Swapping side chains in a minibinder against Humicola insolens xylanase 1

The starting design is a 63-residue minibinder with two helices and three strands, sitting against a strand and the N-terminal tail of endo-1,4-beta-xylanase 1 from Humicola insolens. All structures and binding effects here are computed predictions, not measurements.

Target sequence: APFDFVPRDNSTALQARQVTPNAEGWHNGYFYSWWSDGGGQVQYTNLEGSRYQVRWRNTGNFVGGKGWNPGTGRTINYGGYFNPQGNGYLAVYGWTRNPLVEYYVIESYGTYNPGSQAQYKGTFYTDGDQYDIFVSTRYNQPSIDGTRTFQQYWSIRKNKRVGGSVNMQNHFNAWQQHGMPLGQHYYQVVATEGYQSSGESDIYVQTH

Starting binder: MKTLLEEAREVLAEWPEEAARRGLYDLEFLIYEENGRLYLSVEYPDGDFNVYDAREYIERRRR

Folding the sequences together gives this model.
Amino acid sequence: APFDFVPRDNSTALQARQVTPNAEGWHNGYFYSWWSDGGGQVQYTNLEGSRYQVRWRNTGNFVGGKGWNPGTGRTINYGGYFNPQGNGYLAVYGWTRNPLVEYYVIESYGTYNPGSQAQYKGTFYTDGDQYDIFVSTRYNQPSIDGTRTFQQYWSIRKNKRVGGSVNMQNHFNAWQQHGMPLGQHYYQVVATEGYQSSGESDIYVQTH
Amino acid sequence: MKTLLEEAREVLAEWPEEAARRGLYDLEFLIYEENGRLYLSVEYPDGDFNVYDAREYIERRRR
């Protein structure tokens, strides 16, 4: 099929939008995903290298970040800053299919711990701390494939941090040991999520 | 029984390697949705870009 890189000069200065449109794609060799329900003000910006920034104010729900496609058991090094004013997460965030699973390795959160409404499965150590494992089910909710019913897998770090190493294989193994299998991997990103809140983050990623 | 989005994702997955074969680097490739329509986009580092209506692009590609 034709792939046309010949420029058509439709360039205009991008105007700031109140909400960055939903998108997924490649920037500087990294995959990114961005999703918002359209509420409030939220701006996602890809920056140099693996870096991205989110600024949000009185939003609905959004989630997005930069990383890889497909996800793997890689060790992820990330850093930057994460400053939610209310409900927000900083997480390694990804999806699989067959089964359809939305997974989170929560490194930090604002005012709401998502494990509080989920089923506790166990606790394990990796990357210098304990993580509590949870599972929950979403019924008829947005997914990478439209409205679906699916499970969410959570690892939630005991002590919040911004920056460090996350060995994803250890989380995948721990989930599997608790009867939480994964399917075929889609994207895996270090994401900022917000819900009815304001805040700012600026995140970069790399692998070993 | 592929959806438009599934086909757009396949196109997106091909683009980085095709760009590399042509010696083009530091491009942004994305799918985005606006006003109920799905788009495929290529942006160059200097801000030039091509935007395709995903349905039209994929339909032409099949033919």

The binder's first strand pairs with the target, its Phe29, Ile31 and Glu33 making backbone hydrogen bonds to target Trp26, Glu24 and Asn22. From the first helix, binder Arg9 forms salt bridges with target Glu24 and Asp145, while binder Leu12 and Pro16 rest against target Trp26. The target's tail lays Phe3 and Phe5 across a largely hydrophobic binder surface that includes Trp15, Ala19, Leu24, Leu27, Val42 and Tyr44. Each step applies swaps to the best binder so far, the incumbent, and is compared with it.

Step 1 combines R22I and D48H, and ranks worse. Binder Arg22, in the first helix, lies against target Phe3 and Phe5 and hydrogen-bonds to the Phe3 backbone, while binder Asp48, in the third strand, only grazes target Pro7. An isoleucine side chain cannot make that bond, but the variant has no reliable pose, so neither swap can be singled out. Both are dropped.

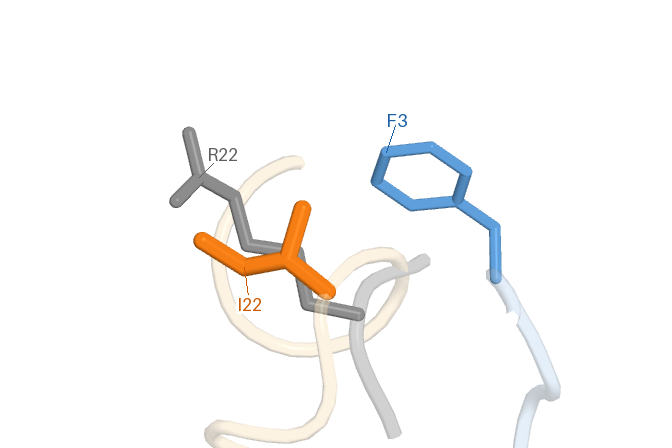
R22I near target Phe3, with the old binder laid onto the new pose, the old side chain gray, the new one orange and the target blue. Dashes in these pictures mark polar contacts in a single prediction; the discussion ignores those that don't recur across predictions.

Step 2 tries L5E and W15F in the first helix, and the ranking is about unchanged. Beforehand, binder Leu5 brushes target Ile144 and binder Trp15 leans on target Phe3. The new complex is too uncertain to say what the replacements touch, and the starting design stays.

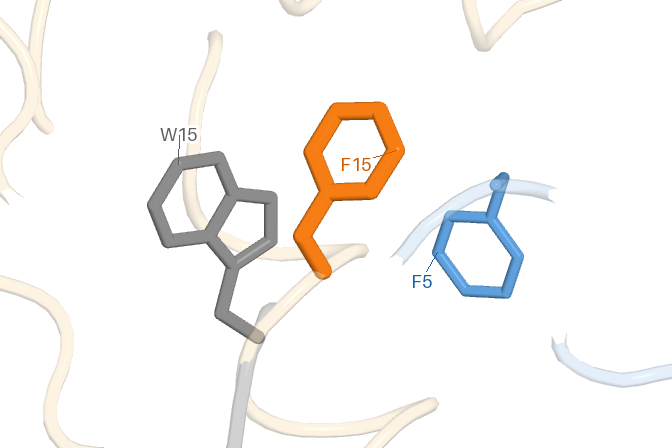
W15F near target Phe5, with the old binder laid onto the new pose.

Step 3 pairs W15F with I31L, and the predicted effect is neutral. The smaller ring at binder position 15 still meets target Phe3. Binder Leu31 keeps the strand's backbone bond to target Glu24 and adds some packing against it. A main-chain bond needs no particular side chain, which may explain the tolerance. Neither swap is kept.

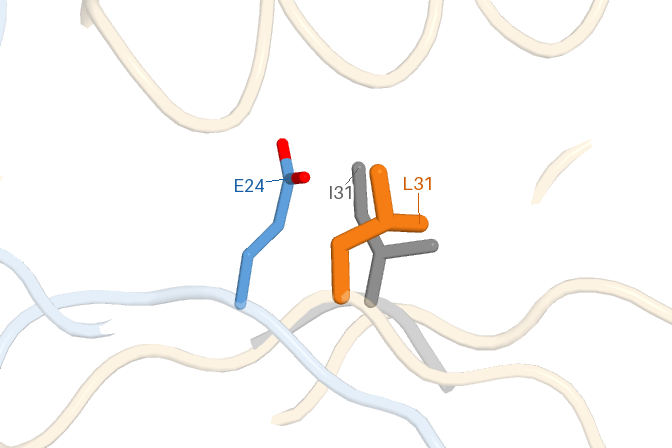
I31L beside target Glu24.

Step 4, R22M alone, ranks level with the incumbent. Methionine retains a long, flexible chain but lacks the group with which binder Arg22 can hydrogen-bond to target Phe3. The pose is uncertain, though the tie suggests that arginine is not essential here. The starting design remains.

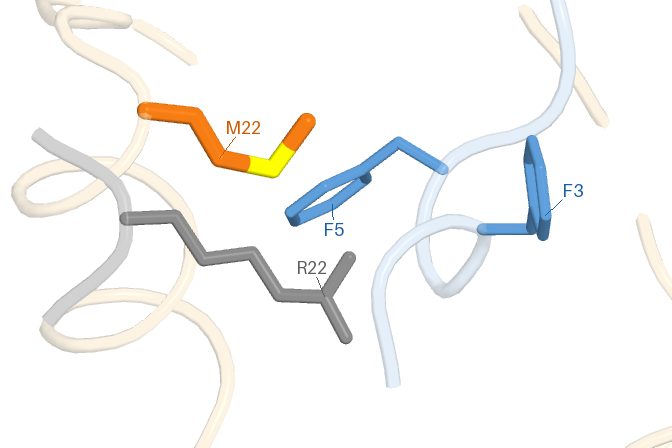
R22M with target Phe3 and Phe5.

Step 5 brings in P16A and L27N, and is far superior by the score. Binder Ala16 touches target Trp26, as the proline did. In the loop before the binder's first strand, position 27 gives up its contact with target Phe5 for a light touch on target Trp26 and Asn28. Elsewhere, target Arg8 gains packing from binder Tyr44 and a salt bridge with binder Asp48.

Alanine restores a backbone NH and may steady the helix, while asparagine often suits turns. Either could be responsible, since the two arrive together. This design becomes the incumbent.

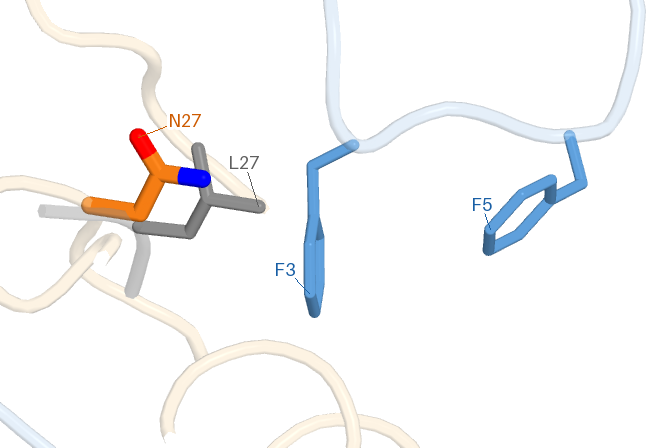
L27N with target Phe3 and Phe5.

With R22L and L30I, step 6 ranks slightly better. Binder position 22 loses its contact with target Phe5. In the first strand, binder Ile30 keeps the leucine's contact with target Tyr32 and also reaches target Glu24 and Gly25, and a backbone bond appears between binder Tyr25 and target Gly29. The broader packing of a strand-favoring, beta-branched residue plausibly helps, though it is not tested alone. Both swaps carry forward.

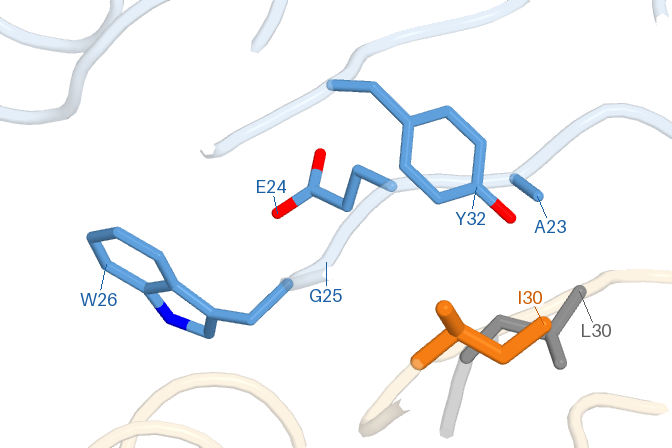
L30I among target Glu24, Gly25, Trp26 and Tyr32.

Step 7 makes L22R, I30F and S41T, with a slightly positive predicted effect. The restored binder Arg22 just reaches target Phe3, binder Phe30 lies against target Tyr32, and binder position 41, in the second strand, has no lasting target contact either way. Binder Trp15 and Val42 pick up target Pro2 and binder Phe49 picks up target Asn10, while the bond to target Gly29 goes. The contacts do not isolate a cause, and all three swaps join the incumbent.

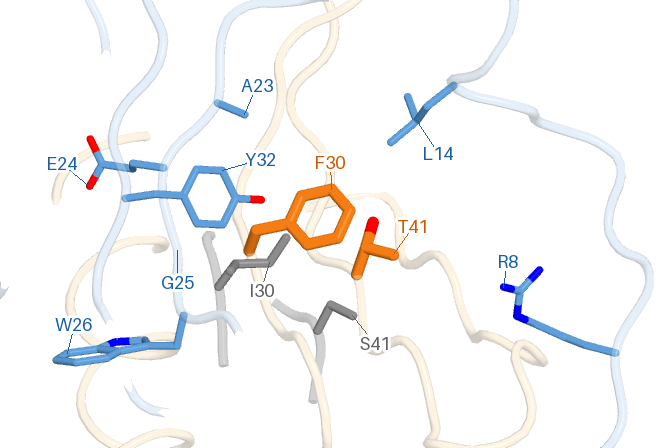
I30F and S41T with target residues including Arg8, Leu14, Trp26 and Tyr32.

Step 8, F30N with F49Q, is inferior by the score. Binder Asn30 still touches target Tyr32 and even hydrogen-bonds to it, while binder position 49, in the third strand, moves from target Asn10 to Val6. The pose shifts, adding backbone bonds but parting binder Trp15 and Val42 from target Pro2. Perhaps the new polar contacts do not repay the loss of two aromatic rings. Both swaps are discarded.

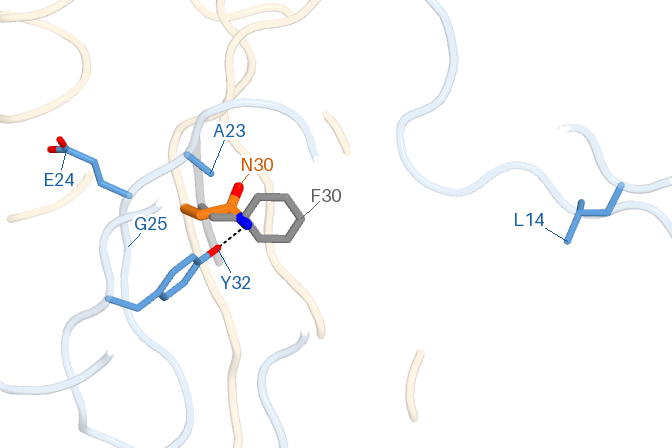
F30N with target Leu14, Ala23, Glu24, Gly25 and Tyr32.

Step 9 introduces I31L and N50H, and the ranking hardly moves. Binder Leu31 again adds packing against target Glu24. In the third strand, binder His50 settles against target Phe5, where the asparagine only skimmed the tail. A salt bridge forms between binder Arg37 and target Asp9, but binder Leu12 leaves target Trp26. Gains and losses may cancel, and the incumbent stands.

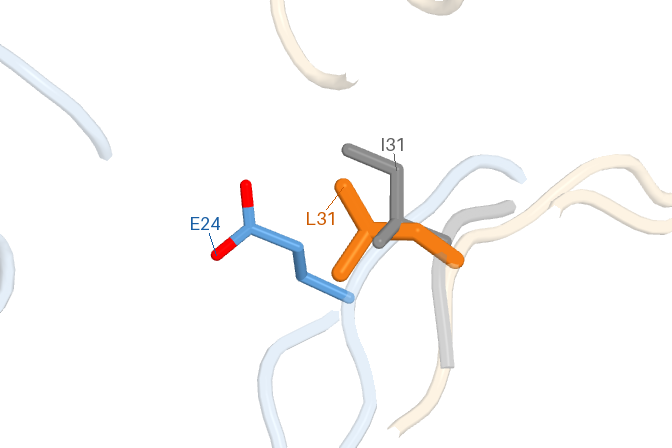
I31L next to target Glu24.

For step 10, F30W, F49Y and N50E, the predicted effect is negative. Binder Trp30 meets target Arg17 instead of Tyr32, binder Tyr49 holds no stable contact, and binder Glu50 lies against target Phe3. The shifted pose loses the backbone bond from binder Glu33 to target Asn22 and the salt bridge from binder Glu34 to target Arg17. Tryptophan may be too bulky for the paired strand, although the other swaps could contribute. None is retained.

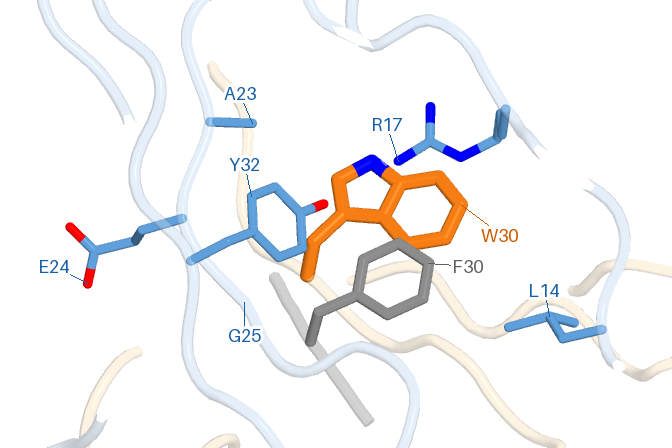
F30W with target residues including Leu14, Arg17 and Tyr32.

Step 11 groups L24I, E33L and Y44F, and ranks slightly worse. Binder Ile24, in the loop, still touches target Phe3, and binder Leu33 keeps the backbone bond to target Asn22. In the second strand, binder Phe44 stays against target Phe3 and Phe5 but lacks the tyrosine's hydrogen bonds to the backbone of target Pro2 and Asp4. Binder Asn50 takes up those partners, possibly softening the loss of the hydroxyl. The incumbent is unchanged.

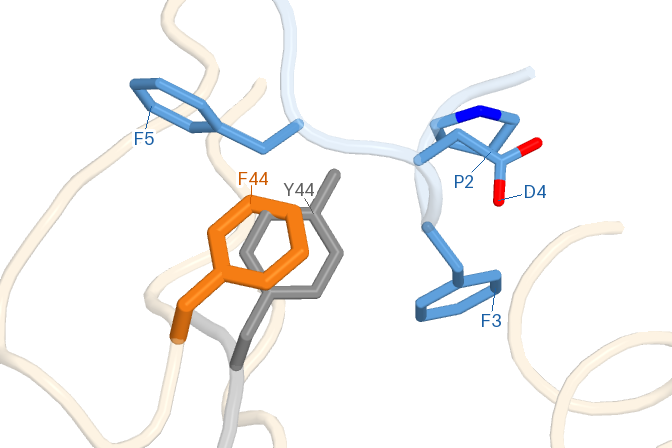
Y44F alongside target Pro2, Phe3, Asp4 and Phe5.

W15F and N27F make up step 12, which is inferior by the score. Binder Phe15 keeps target Pro2 but loses Phe3, while binder Phe27 touches target Phe3 as the asparagine does in the incumbent. Because W15F appears in two neutral steps, suspicion falls more on N27F, though those steps used an earlier design. Both are set aside.

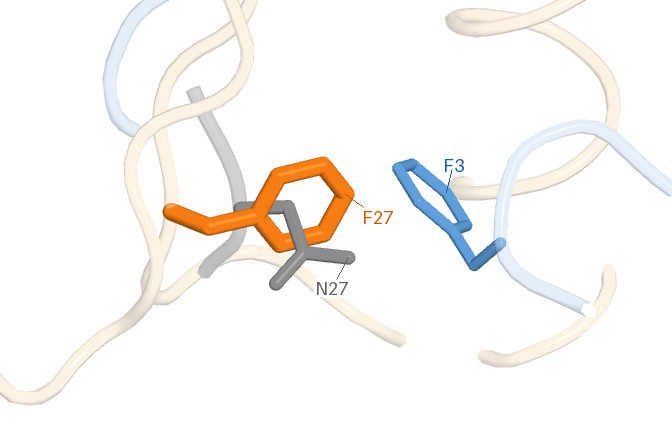
N27F beside target Phe3.

Step 13 combines F30W, I31L and N50R, and ranks far worse. Binder Trp30 again leaves target Tyr32, now for target Arg17 and Ala23. Binder Leu31 keeps its bond to target Glu24, and binder Arg50 hydrogen-bonds to target Asp9 and Ser11. As in step 10, the pose shifts and binder Glu33 loses its pairing with target Asn22. That strengthens the case against tryptophan, but both variants also put a charge at binder position 50. The incumbent holds.

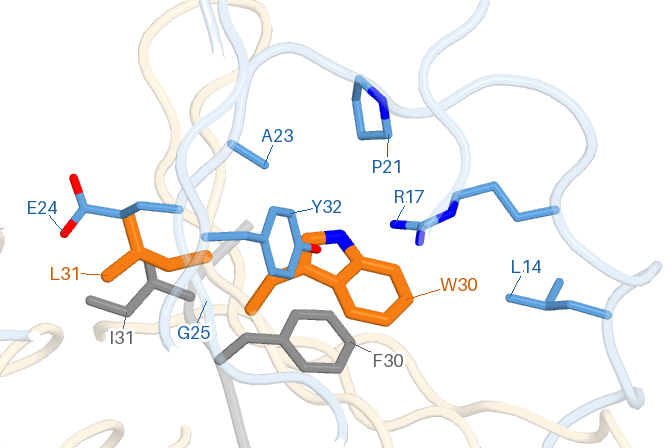
F30W and I31L with target residues including Arg17, Ala23, Glu24 and Tyr32.

Step 14 is the single swap D48M, and it is slightly superior by the score. Binder Asp48 touches target Phe5 in the incumbent, whereas Met48 lies along target Ser11, Thr12 and Ala13. The pose shifts, with binder Trp15 trading target Pro2 for Phe5 and Val6. A longer, uncharged side chain probably offers this stretch of tail a better surface to rest on. The gain belongs to this one swap, and it is kept.

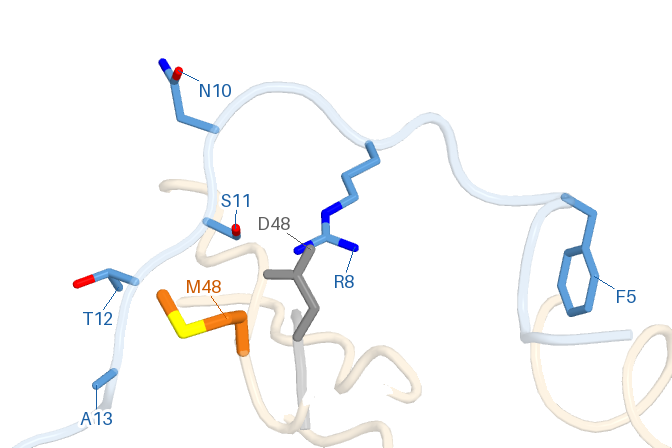
D48M with target residues including Phe5, Ser11, Thr12 and Ala13.

Step 15 tests I31W, with no appreciable predicted effect. Binder Trp31 preserves the backbone bond to target Glu24, adds another hydrogen bond to it, and spreads over target Asn22 and Ala23. Meanwhile binder Leu12 loses target Trp26, and binder Trp15 returns to target Pro2 and Phe3. More contact at one residue need not improve the whole interface, and Ile31 stays.

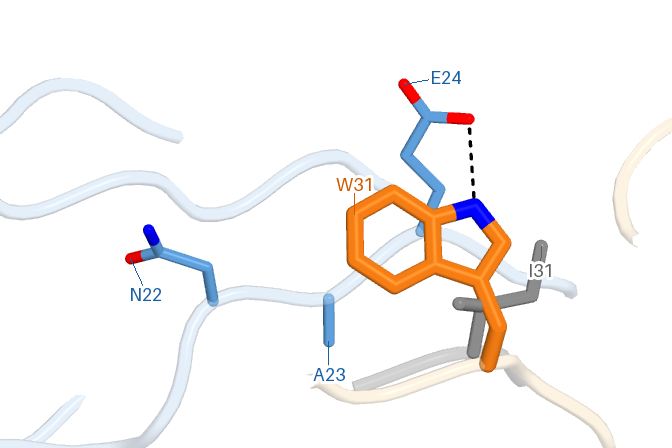
I31W with target Asn22, Ala23 and Glu24.

Step 16 makes R9N and Y32M, and the predicted effect is strongly negative. In the incumbent, binder Arg9 bridges the carboxylates of target Glu24 and Asp145 and hydrogen-bonds to target Tyr186 and the Ile144 backbone, despite the like charge of target Arg97 nearby. Binder Tyr32, in the first strand, simply rests on target Ala23. The variant cannot be placed reliably, but a short, neutral asparagine is unlikely to sustain the arginine's network, making R9N the likelier cause. Neither swap survives.

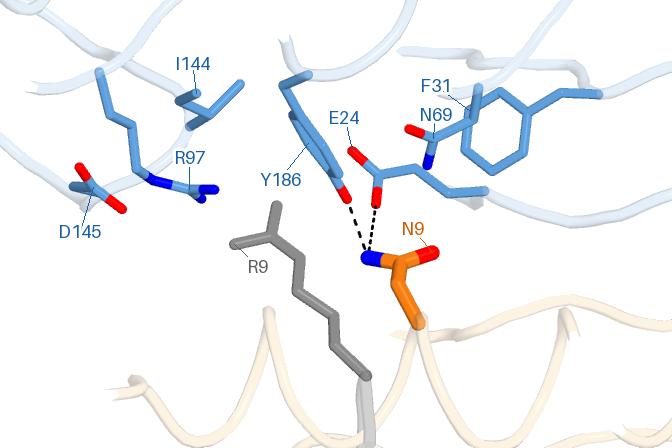
R9N with target residues including Glu24, Arg97, Ile144, Asp145 and Tyr186.

Step 17, L12N with L24V, ranks far worse. Binder Leu12 covers target Gly25 and Trp26, which Asn12 only brushes. Binder Leu24 touches both target Phe3 and Phe5, while the shorter valine reaches just Phe5. Each swap takes hydrophobic cover from a target ring, so either or both may account for the drop, and the leucines remain.

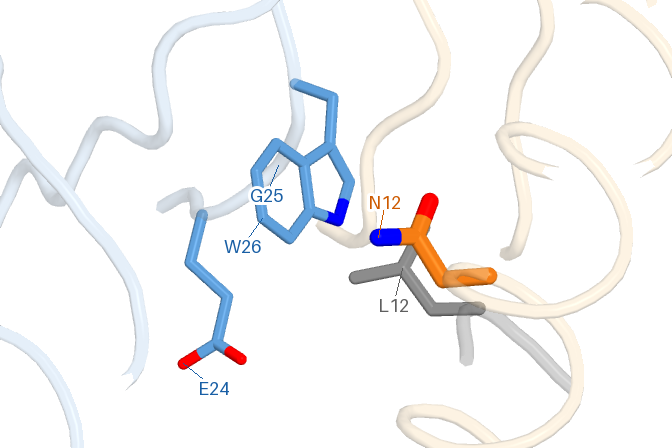
L12N near target Glu24, Gly25 and Trp26.

Step 18 pairs N27F with N50Q and is far inferior by the score. Binder Phe27 contacts target Pro2 and Phe3, but the backbone bond between binder Asn27 and target Asn28 is gone. At binder position 50, glutamine hydrogen-bonds to the backbone of target Asp9 instead of Pro7. Binder Phe29 also loses its packing against target Trp26. A ring at binder position 27 may disturb the entry to the paired strand, though N27F is never tested alone. Both swaps are dropped.

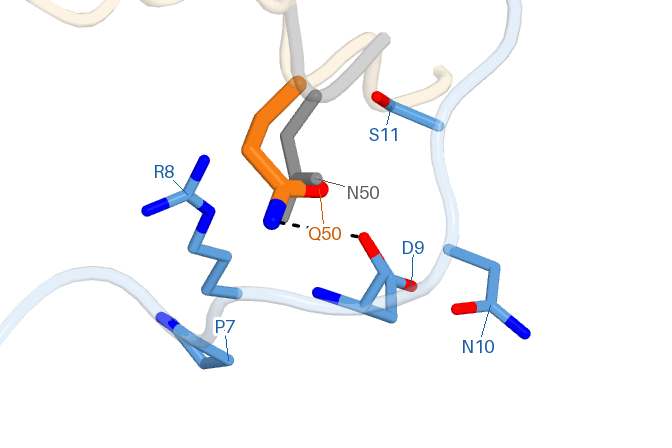
N50Q alongside target Pro7 through Ser11.

The overall best is the incumbent from step 14. It carries P16A, L27N, L30F, S41T and D48M, ranks far better than the start, and has a confidently predicted interface.

Final binder: MKTLLEEAREVLAEWAEEAARRGLYDNEFFIYEENGRLYLTVEYPDGMFNVYDAREYIERRRR

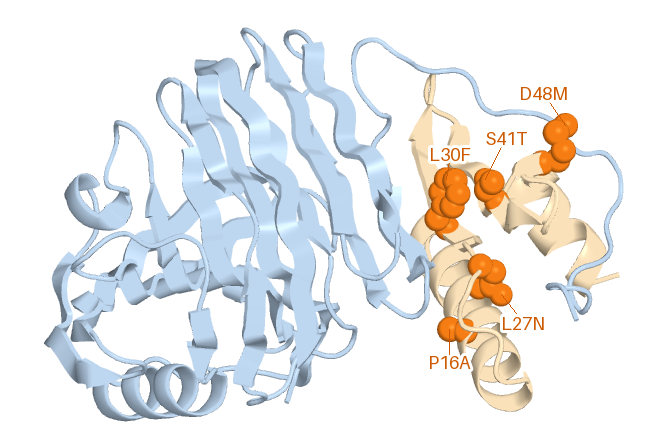
The whole final complex, with the target pale blue, the binder pale orange and the side chains that differ from the start as orange spheres.

Against this target, the predictions favor a binder strand whose positions 29, 31 and 33 pair with target Trp26, Glu24 and Asn22. Binder position 31 accepts isoleucine, leucine or tryptophan, while position 30 fares best with isoleucine or phenylalanine against target Tyr32. On the helix, the favored designs have binder Arg9 reaching target Glu24 and Asp145, and binder Leu12 and Ala16 against target Trp26, followed by Asn27 in the binder's loop.

For the target's tail, the predictions favor a hydrophobic bed of binder Trp15, Leu24, Phe29, Val42 and Tyr44 around target Phe3, Phe5 and Val6. Farther along, binder Asn50 bonds to the tail's backbone, and binder Met48 and Phe49 meet target Ser11 through Leu14.

The binder changes to avoid, all judged from combined swaps, are removing Arg9, making position 12 polar or position 24 shorter, putting phenylalanine at 27 or tryptophan at 30, making 30 and 49 polar together, and placing glutamate, arginine or glutamine at 50. Extra contacts tend not to pay in these models when they come at the expense of the strand pairing or the cover over target Trp26.